# Shaping a minibinder against NAD kinase

The binder covers a patch of strands and adjoining loops on NAD kinase from Rhodococcus jostii, where nonpolar side chains lie among charged ones and exposed backbone.

Target sequence: MSGGSSGTQQREREILLVAHPGRAEITETARRVGKIFERAGIGLRVLVDEVDSTRIEPMDGMAADEFLVPGLEVTIVQAGPDAALGCEMVLVLGGDGTFLRAAELAQAASIPVLGINLGRIGFLAETEAEHLDEALAQVVRREYRIEHRMTLDVLVRVDDEIIERGWALNEASIENRSRLGVLEVVLEVDGRPVSAFGCDGVLISTPTGSTAYAFSAGGPVVWPELEALLVVPSNAHALFARPLVTSPNSLIAVETVAGSHDGLVFCDGRRTLELPAGARVEVVRGKEPVRWIRLDSAPFADRMVRKFELPVTGWRGRKP

Starting binder: SRKYYTQDEFRTIFDAFMAMEKLGGSRRAFEEYLRQNPEFARKLARVFRKNPGTGEWVARLLHD

This is the structural model for those sequences.
Amino acid sequence: MSGGSSGTQQREREILLVAHPGRAEITETARRVGKIFERAGIGLRVLVDEVDSTRIEPMDGMAADEFLVPGLEVTIVQAGPDAALGCEMVLVLGGDGTFLRAAELAQAASIPVLGINLGRIGFLAETEAEHLDEALAQVVRREYRIEHRMTLDVLVRVDDEIIERGWALNEASIENRSRLGVLEVVLEVDGRPVSAFGCDGVLISTPTGSTAYAFSAGGPVVWPELEALLVVPSNAHALFARPLVTSPNSLIAVETVAGSHDGLVFCDGRRTLELPAGARVEVVRGKEPVRWIRLDSAPFADRMVRKFELPVTGWRGRKP
Amino acid sequence: SRKYYTQDEFRTIFDAFMAMEKLGGSRRAFEEYLRQNPEFARKLARVFRKNPGTGEWVARLLHD
């Protein structure tokens, strides 16, 4: 694993920028961030694969790498667990998918993450692009607070042996490896079987994840300041396969029964764990929460309305 | 963290929930099913003895 600083001087403040690659608006926004941080004496760190993907040939021979404008000091590093080490935060320019990647990097370095949405409505971004300058000013002045968002720790066991470990900010999704079969599972809460069903999958989610895959699978929305575990069966046809909301201190276990198919566990759709037939998935509140930067932007309810296009402009049935 | 049940016991638990679903959650129908399937009933009774709370929960899920 190689990585390196392009300079020898050590800055007091350094921020890793994670952005959606290959989009001109993202490139210009990233350059703007870099100029603001340079004026404030804050070092900017970027991932090498984002530098390559942001190069767009300018018209008439203008500099192709405006992200690397002369006079702008940028440290280029490889993606991986060391990428964000020593940074004050990971700053995210993008939607929820980009945020989840950035959170993975931030978590490895035990630093907070700040999300700024550049056009896609999402639940993980703290603010929108039109407020970018205000957000950056707050970062420069250190006018932000850190909120903790609970995570999940995930274990896969075969015959009491742990064979896989993972974590998630949104959810652990237990799915059939083959699309040809149905998972047959027994769901346990705190060591007690509470439900059993055939299904396409089972989602165990945090409140943060309640607006992601769990929502699409029919689970409730849970405000992110609450602490709880959500269990949401996916495409289960059973009286006893309802979504559950449990104590954040519970142990959730999903046992695949004899004769079931092999499965996989997807953590945030990114980290994949093997789930052999007859294996057991155990999920608890994670030991390390995500450190979430708050700039006290719009309330969660406002984001719900925008994301789900809820009518707020009149009485029932009076839509334009 | 440690599982209490063997794979055969988990299969028995799964089969019990499937039977309850097929019978619409009816307590009367499930009890009759157990009477008609004594080997399954014995397996299920062993499961409930390992953790009586499991049996209590199952009973709460059934309706009259």
């Amino acid at each position: 694993m190689s990585g390196g600083s392009s300079g020898t001087q050590q800055r007091e403040r350094e921020i890793l920028l994670v952005a959606h690659p290959g989009r001109a608006e993202i490139t210009e926004t990233a350059r703007r961030v870099g100029k603001i941080f340079e004026r404030a004496g804050i070092g900017l760190r970027v991932l090498v694969d984002e530098v390559d993907s942001t190069r767009i040939e300018p018209m008439d021979g203008m500099a192709a790498d405006e992200f690397l404008v002369p006079g702008l000091e940028v440290t280029i590093v490889q993606a991986g667990p060391d990428a964000a080490l020593g940074c004050e935060m990971v700053l995210v320019l993008g939607g929820d998918g980009t945020f989840l990647r950035a959170a993975e990097l931030a978590q490895a370095a035990s630093i907070p993450v700040l999300g700024i949405n550049l056009g896609r409505i999402g639940f993980l971004a703290e603010t929108e692009a039109e407020h970018l300058d205000e957000a950056l000013a707050q970062v420069v002045r250190r006018e932000y607070r850190i909120e903790h968002r609970m995570t999940l720790d995930v274990l896969v066991r075969v015959d009491d042996e742990i064979i896989e470990r993972g974590w998630a900010l949104n959810e652990a999704s237990i799915e059939n490896r083959s699309r040809l079969g149905v998972l047959e599972v027994v769901l346990e809460v705190d060591g007690r079987p509470v439900s059993a069903f055939g299904c396409d999958g089972v989602l165990i989610s945090t409140p943060t994840g309640s607006t992601a895959y769990a929502f699409s699978a029919g689970g409730p929305v849970v405000w992110p300041e609450l602490e709880a575990l959500l269990v949401v069966p996916s495409n289960a046809h059973a009286l006893f396969a309802r979504p559950l909301v449990t104590s954040p201190n519970s142990l959730i276990a999903v046992e695949t029964v004899a004769g079931s198919h092999d499965g996989l566990v997807f953590c945030d759709g990114r980290r994949t764990l093997e789930l052999p037939a007859g294996a057991r998935v155990e999920v608890v509140r994670g030991k390390e929460p995500v450190r979430w930067i708050r700039l006290d932007s719009a309330p969660f309810a406002d984001r719900m309305v925008r994301k789900f296009e809820l009518p707020v402009t009149g009485w029932r049935g009076r839509k334009p | 963290s440690r599982k209490y049940y063997t794979q055969d016991e988990f299969r028995t638990i799964f089969d019990a929930f499937m039977a309850m679903e097929k019978l619409g959650g009816s307590r009367r129908a499930f009890e009759e099913y157990l009477r008609q399937n004594p080997e399954f009933a014995r397996k299920l009774a062993r499961v409930f003895r390992k953790n009586p709370g499991t049996g209590e929960w199952v009973a709460r899920l059934l309706h009259d």

Every structure and binding outcome here is computed, not measured. Each trial mutates the template, meaning the best design so far. The binder has 64 residues, so all higher residue numbers belong to the target.

## The first helix and its flanks

Would R11M with M20K make the binder better, given that Arg11 holds the target's Glu184 and Ala258 backbone while Met20 rests against Phe240? Probably not; it looks far worse. No reliable bound arrangement emerges. Losing the salt bridge to Glu184 or placing a charge beside Phe240 could each be responsible.

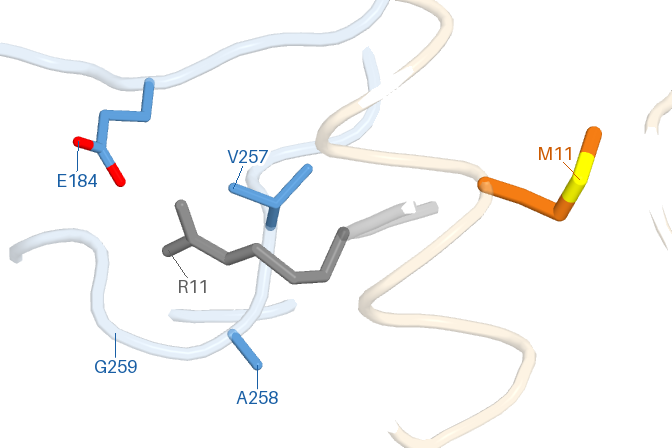
R11M is overlaid on the template's pose near target Glu184 and Ala258, with the old side chain gray, the new one orange and the target's residues blue. Each close-up shows one of several predicted models, with close polar atoms joined by dashes; the text counts only contacts that most of the models share.

Phe10 lies against the target's Val186, Glu188 and Glu255, and Trp57 hydrogen-bonds to the Val194 backbone. Is F10K with W57Y an improvement or a regression? Neither; it is predicted to perform on par. Lys10 forms a salt bridge with Glu255 and bonds to the backbone of Thr256 and Gly278, while Tyr57 only grazes Arg192 and Pro193. A gain may be offsetting a loss.

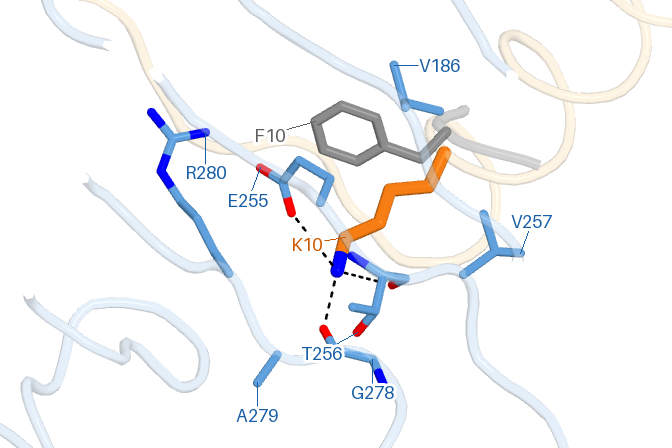
F10K is shown with target Val186, Glu255, Thr256 and Gly278.

Does F17R undermine the template, whose Phe17 covers the target's Val194, Ser195, Ala196 and Phe240? Yes, severely, by prediction. The binder can no longer be placed with confidence, probably because this largely nonpolar patch suits an aromatic ring and cannot compensate a buried charge.

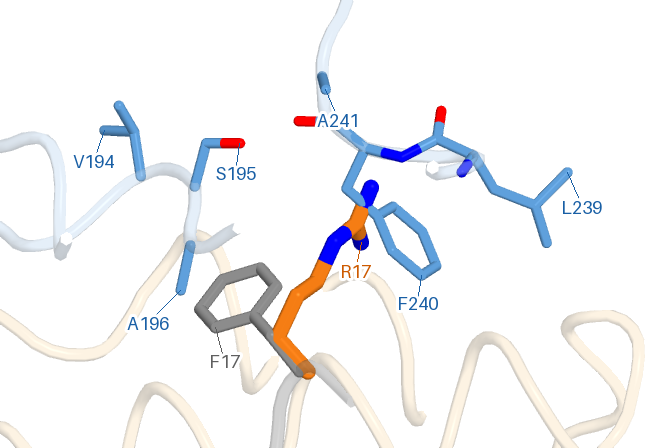
F17R is overlaid on the template's pose near target Val194, Ala196 and Phe240.

Lys3 just brushes the target's Asp160 and Arg280, as Thr54 does Arg192 and Pro193. Is K3Y with T54Y a good idea or a bad one? A bad one; predicted binding drops. Neither tyrosine has a dependable position on the target, so the contacts do not explain why.

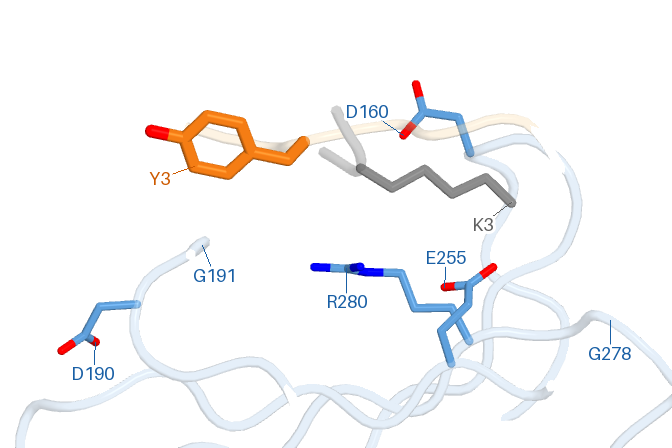
K3Y is shown with target Asp160 and Arg280.

Would F10R with T54F help, replacing the ring on the target's Val186, Glu188 and Glu255 and the threonine skimming Arg192 and Pro193? Probably, yes, and this design becomes the template. Arg10 pairs with Glu255 and hydrogen-bonds to the backbone of Thr256 and Gly278, while Phe54 settles against Pro193. Both charge pairing and a ring on proline are plausible gains, though this trial cannot separate them.

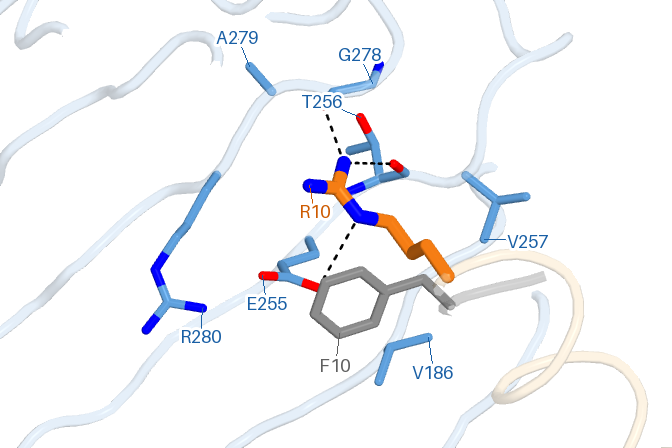
F10R is shown with target Glu255, Thr256 and Gly278.

## The binder's loops

Arg2 has no lasting target contact, and Asn51 hydrogen-bonds to the target's Gly191 backbone. Is R2H with N51D a step forward or back? A step back, as modelled. His2 hardly reaches Asp160, Asp51 loses the backbone bond, and nearby Gly53 and Phe54 release Arg192 and Pro193. Aspartate's side chain cannot donate a hydrogen bond as asparagine's does, which may loosen this region despite new contacts elsewhere.

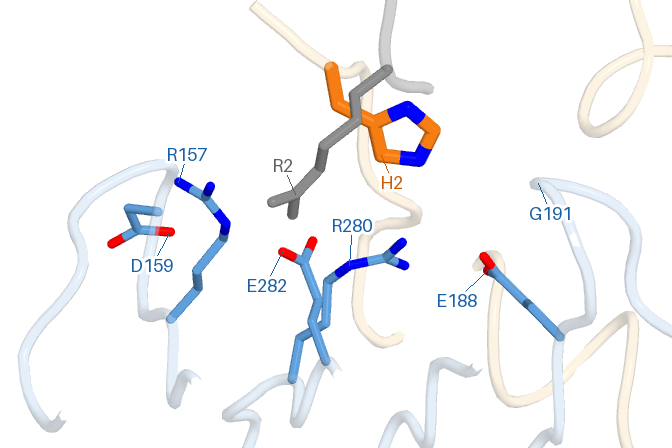
R2H is shown with target Arg157, Asp159 and Arg280.

Does Y5F undermine what the template does well, with Tyr5 leaning on the target's Pro193? No, it is predicted to build on it, and it is carried forward. Phe5 touches both Pro193 and Glu188, Arg2 gains a salt bridge to Asp160, and Tyr4 bonds to Arg157. Removing the hydroxyl may let the whole loop sit more snugly.

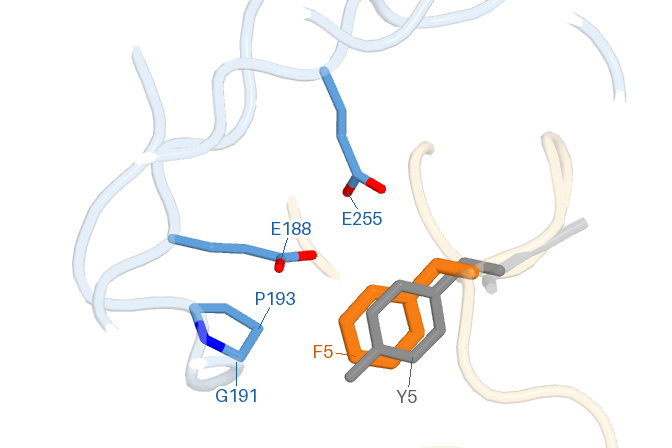
Y5F is shown with target Glu188 and Pro193.

## The helices across the target's strands

Arg10 grips the target's Glu255 and nearby backbone, and Leu61 touches Phe240. Is R10N with L61P a good idea for binding? No; predicted binding falls steeply. Asn10 hydrogen-bonds to Glu255 but loses the salt bridge and backbone bonds, and Pro61 leaves Phe240. Shorter reach and proline's tendency to disrupt helices could both contribute.

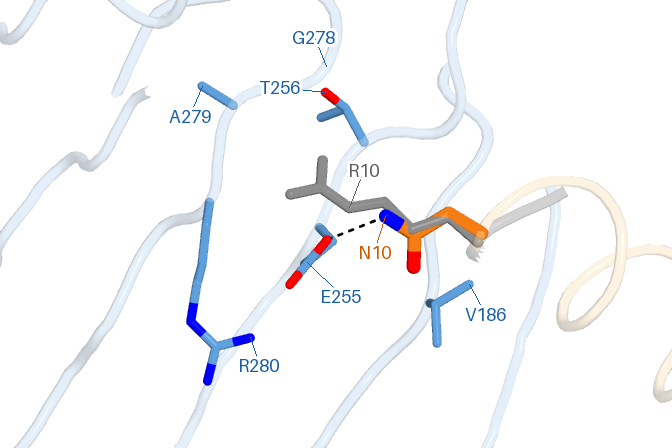
R10N is shown with target Glu255, Thr256 and Gly278.

Would F17M improve the binder, where Phe17 spans the target's Pro193 through Ala196 and Phe240? Probably not; it looks much worse. Met17 keeps only Ser195 and Ala196. Being nonpolar is apparently not enough, since a slim, flexible chain covers less of this patch than a broad ring.

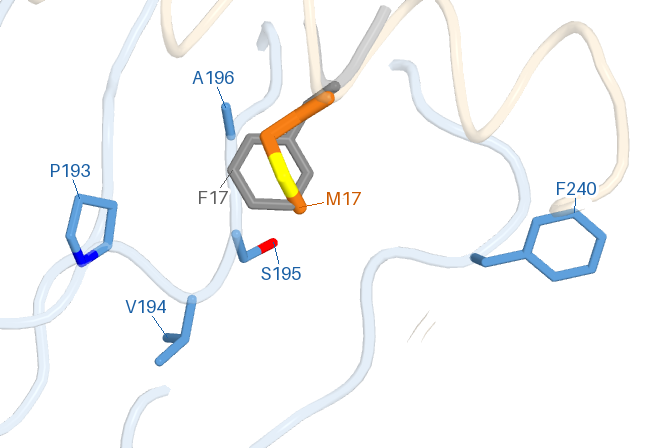
F17M is shown with target Pro193 through Ala196 and Phe240.

Trp57 rests on the target's Arg192 and Val194 and bonds to the latter's backbone. Is W57S an improvement or a regression? Neither; it is predicted to match the template. Ser57 still touches Arg192 and bonds to the Pro193 backbone, while Glu56 gains a salt bridge to Arg192. These polar contacts may make up for the missing ring.

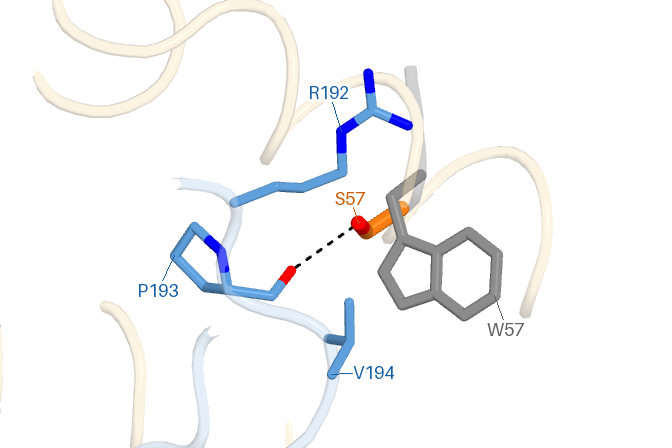
W57S is shown with target Arg192, Pro193 and Val194.

## The edges of the interface

Does E21Q weaken the template, whose Glu21 touches the target's Ala238, Leu239 and Phe240? No, it keeps pace in the prediction. Gln21 gives up Phe240 but retains the other contacts, including a hydrogen bond to the Leu239 backbone, so the charge seems dispensable.

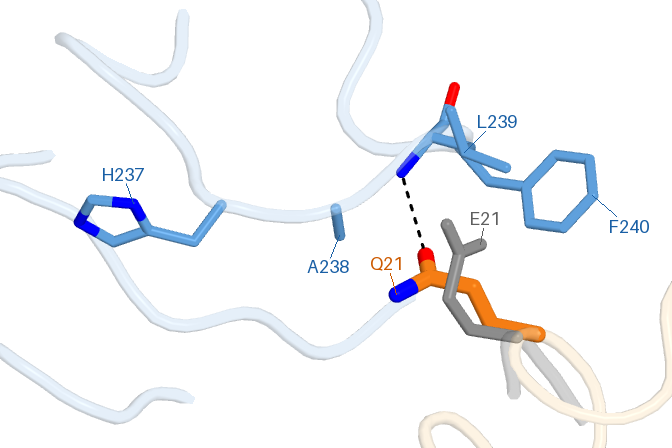
E21Q is shown with target Ala238, Leu239 and Phe240.

Asn51 bonds to the target's Gly191 backbone, and the backbone of Gly53 bonds to Arg192. Is N51L with G53Y a good move or a bad one? A bad one; computed binding drops sharply. Leu51 reaches Pro193, but both bonds vanish, and Phe54 and Trp57 lose contacts too. Leucine's side chain cannot hydrogen-bond, and tyrosine may not fit where glycine did; either could displace this segment.

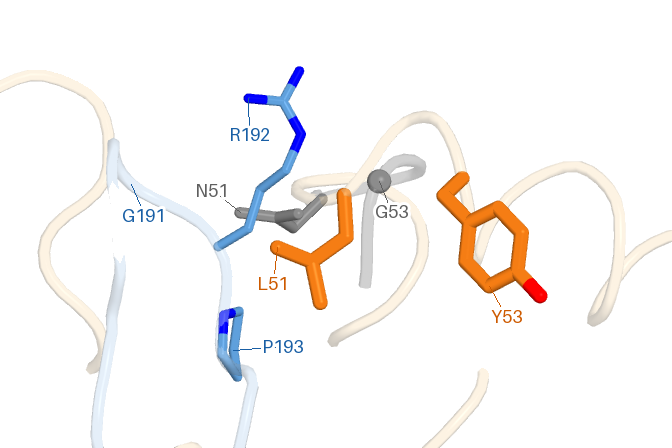
N51L and G53Y are shown with target Gly191, Arg192 and Pro193.

Would T12V make the binder better, when Thr12 has no regular partner on the target? Probably not; it looks unchanged. Val12 also stays clear of the target, which likely explains the tolerance. The salt bridge from Arg2 to Asp160 disappears without evident cost.

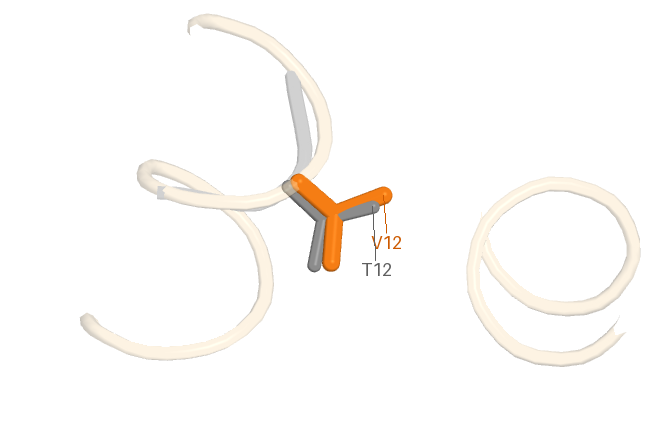
T12V is shown with no target residue close enough to draw.

## The first helix's contact face

Arg10 pairs with the target's Glu255 and bonds to the backbone of Thr256, Gly278 and Ala279. Is R10Q an advance or a regression? A regression, by prediction. Gln10 touches Val186 and hydrogen-bonds to Glu188 and Glu255, but a neutral amide apparently cannot replace the salt bridge and backbone bonds.

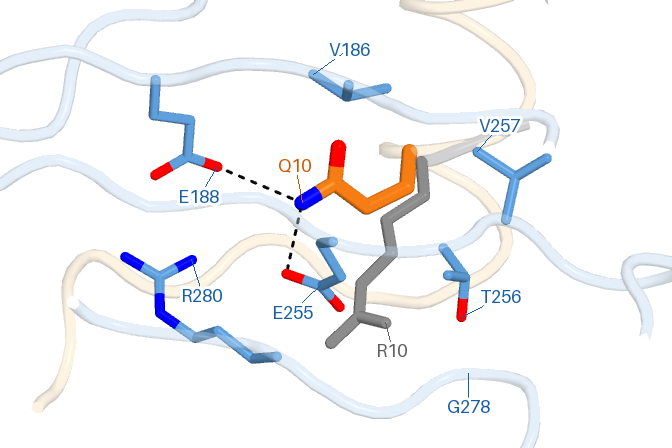
R10Q is shown with target Val186, Glu188 and Glu255.

Does R2Q with F17D undermine the template, where Arg2 pairs with the target's Asp160 and Phe17 covers Pro193 through Ala196 and Phe240? Yes, the predicted loss is large, and no trustworthy complex forms. Burying aspartate on the nonpolar patch is the likelier cause, given the other mutations of Phe17, though it is not tested alone.

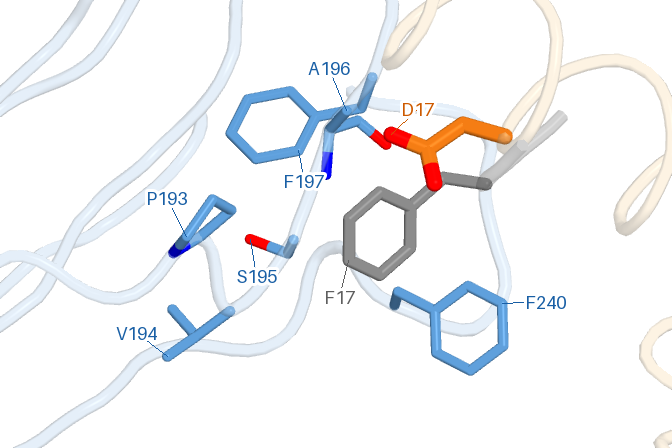
F17D is overlaid on the template's pose near target Val194, Ala196 and Phe240.

Is R10F, which restores the starting residue in place of the arginine holding the target's Glu255 and nearby backbone, a good idea or a bad one? A bad one; modelled binding drops. Phe10 again lies against Val186, Glu188 and Glu255, but arginine's polar bonds are gone, and Arg2 and Tyr4 release Asp160 and Arg157. This single reversal suggests that Arg10 contributes in its own right.

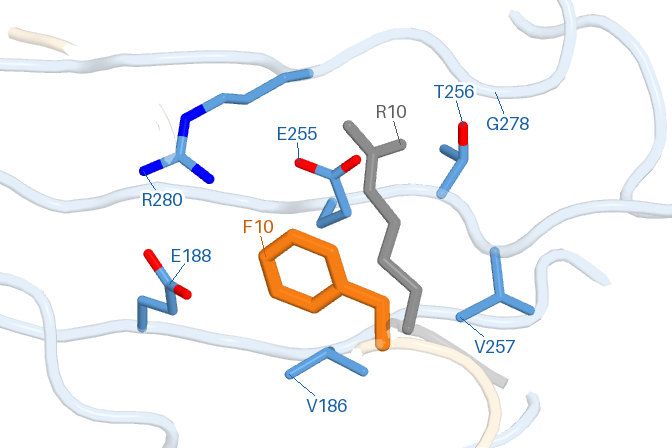
R10F is shown with target Val186, Glu188 and Glu255.

## The whole interface

The best design carries Y5F, F10R and T54F. Its interface is modelled with confidence, and it is predicted to bind far better than the starting binder.

Final binder: SRKYFTQDERRTIFDAFMAMEKLGGSRRAFEEYLRQNPEFARKLARVFRKNPGFGEWVARLLHD

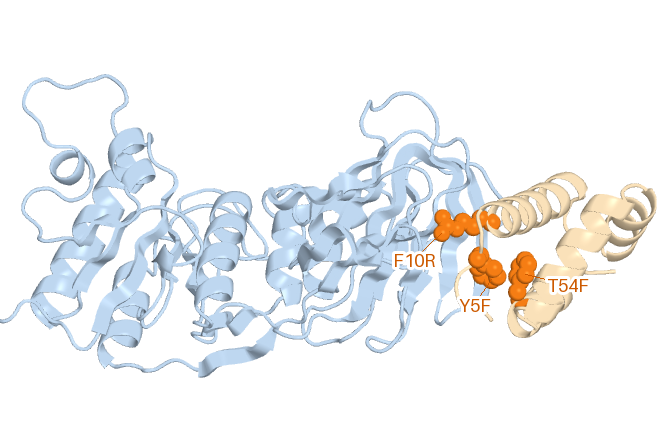
The final complex shows the target in pale blue and the binder in pale orange, with the side chains changed by Y5F, F10R and T54F as orange spheres.

The predictions favor a helix that presents a broad aromatic ring, Phe17, to the patch around the target's Val194 and Phe240, and a long, positive side chain, Arg10, to Glu255 and the neighboring backbone. Beside the target's Pro193, they prefer phenylalanine to tyrosine at binder position 5. They also support keeping the salt-bridging Arg11, the nonpolar Met20, Phe54 and Leu61, and the hydrogen-bonding Asn51 and Gly53, although that evidence comes only from paired mutations.

The binder tolerates valine at 12, glutamine at 21 and serine at 57. The predictions argue against a charged or slimmer side chain at 17, a neutral one at 10 and, less certainly, proline at 61 or mutations that loosen the hold on the target's Gly191 to Pro193.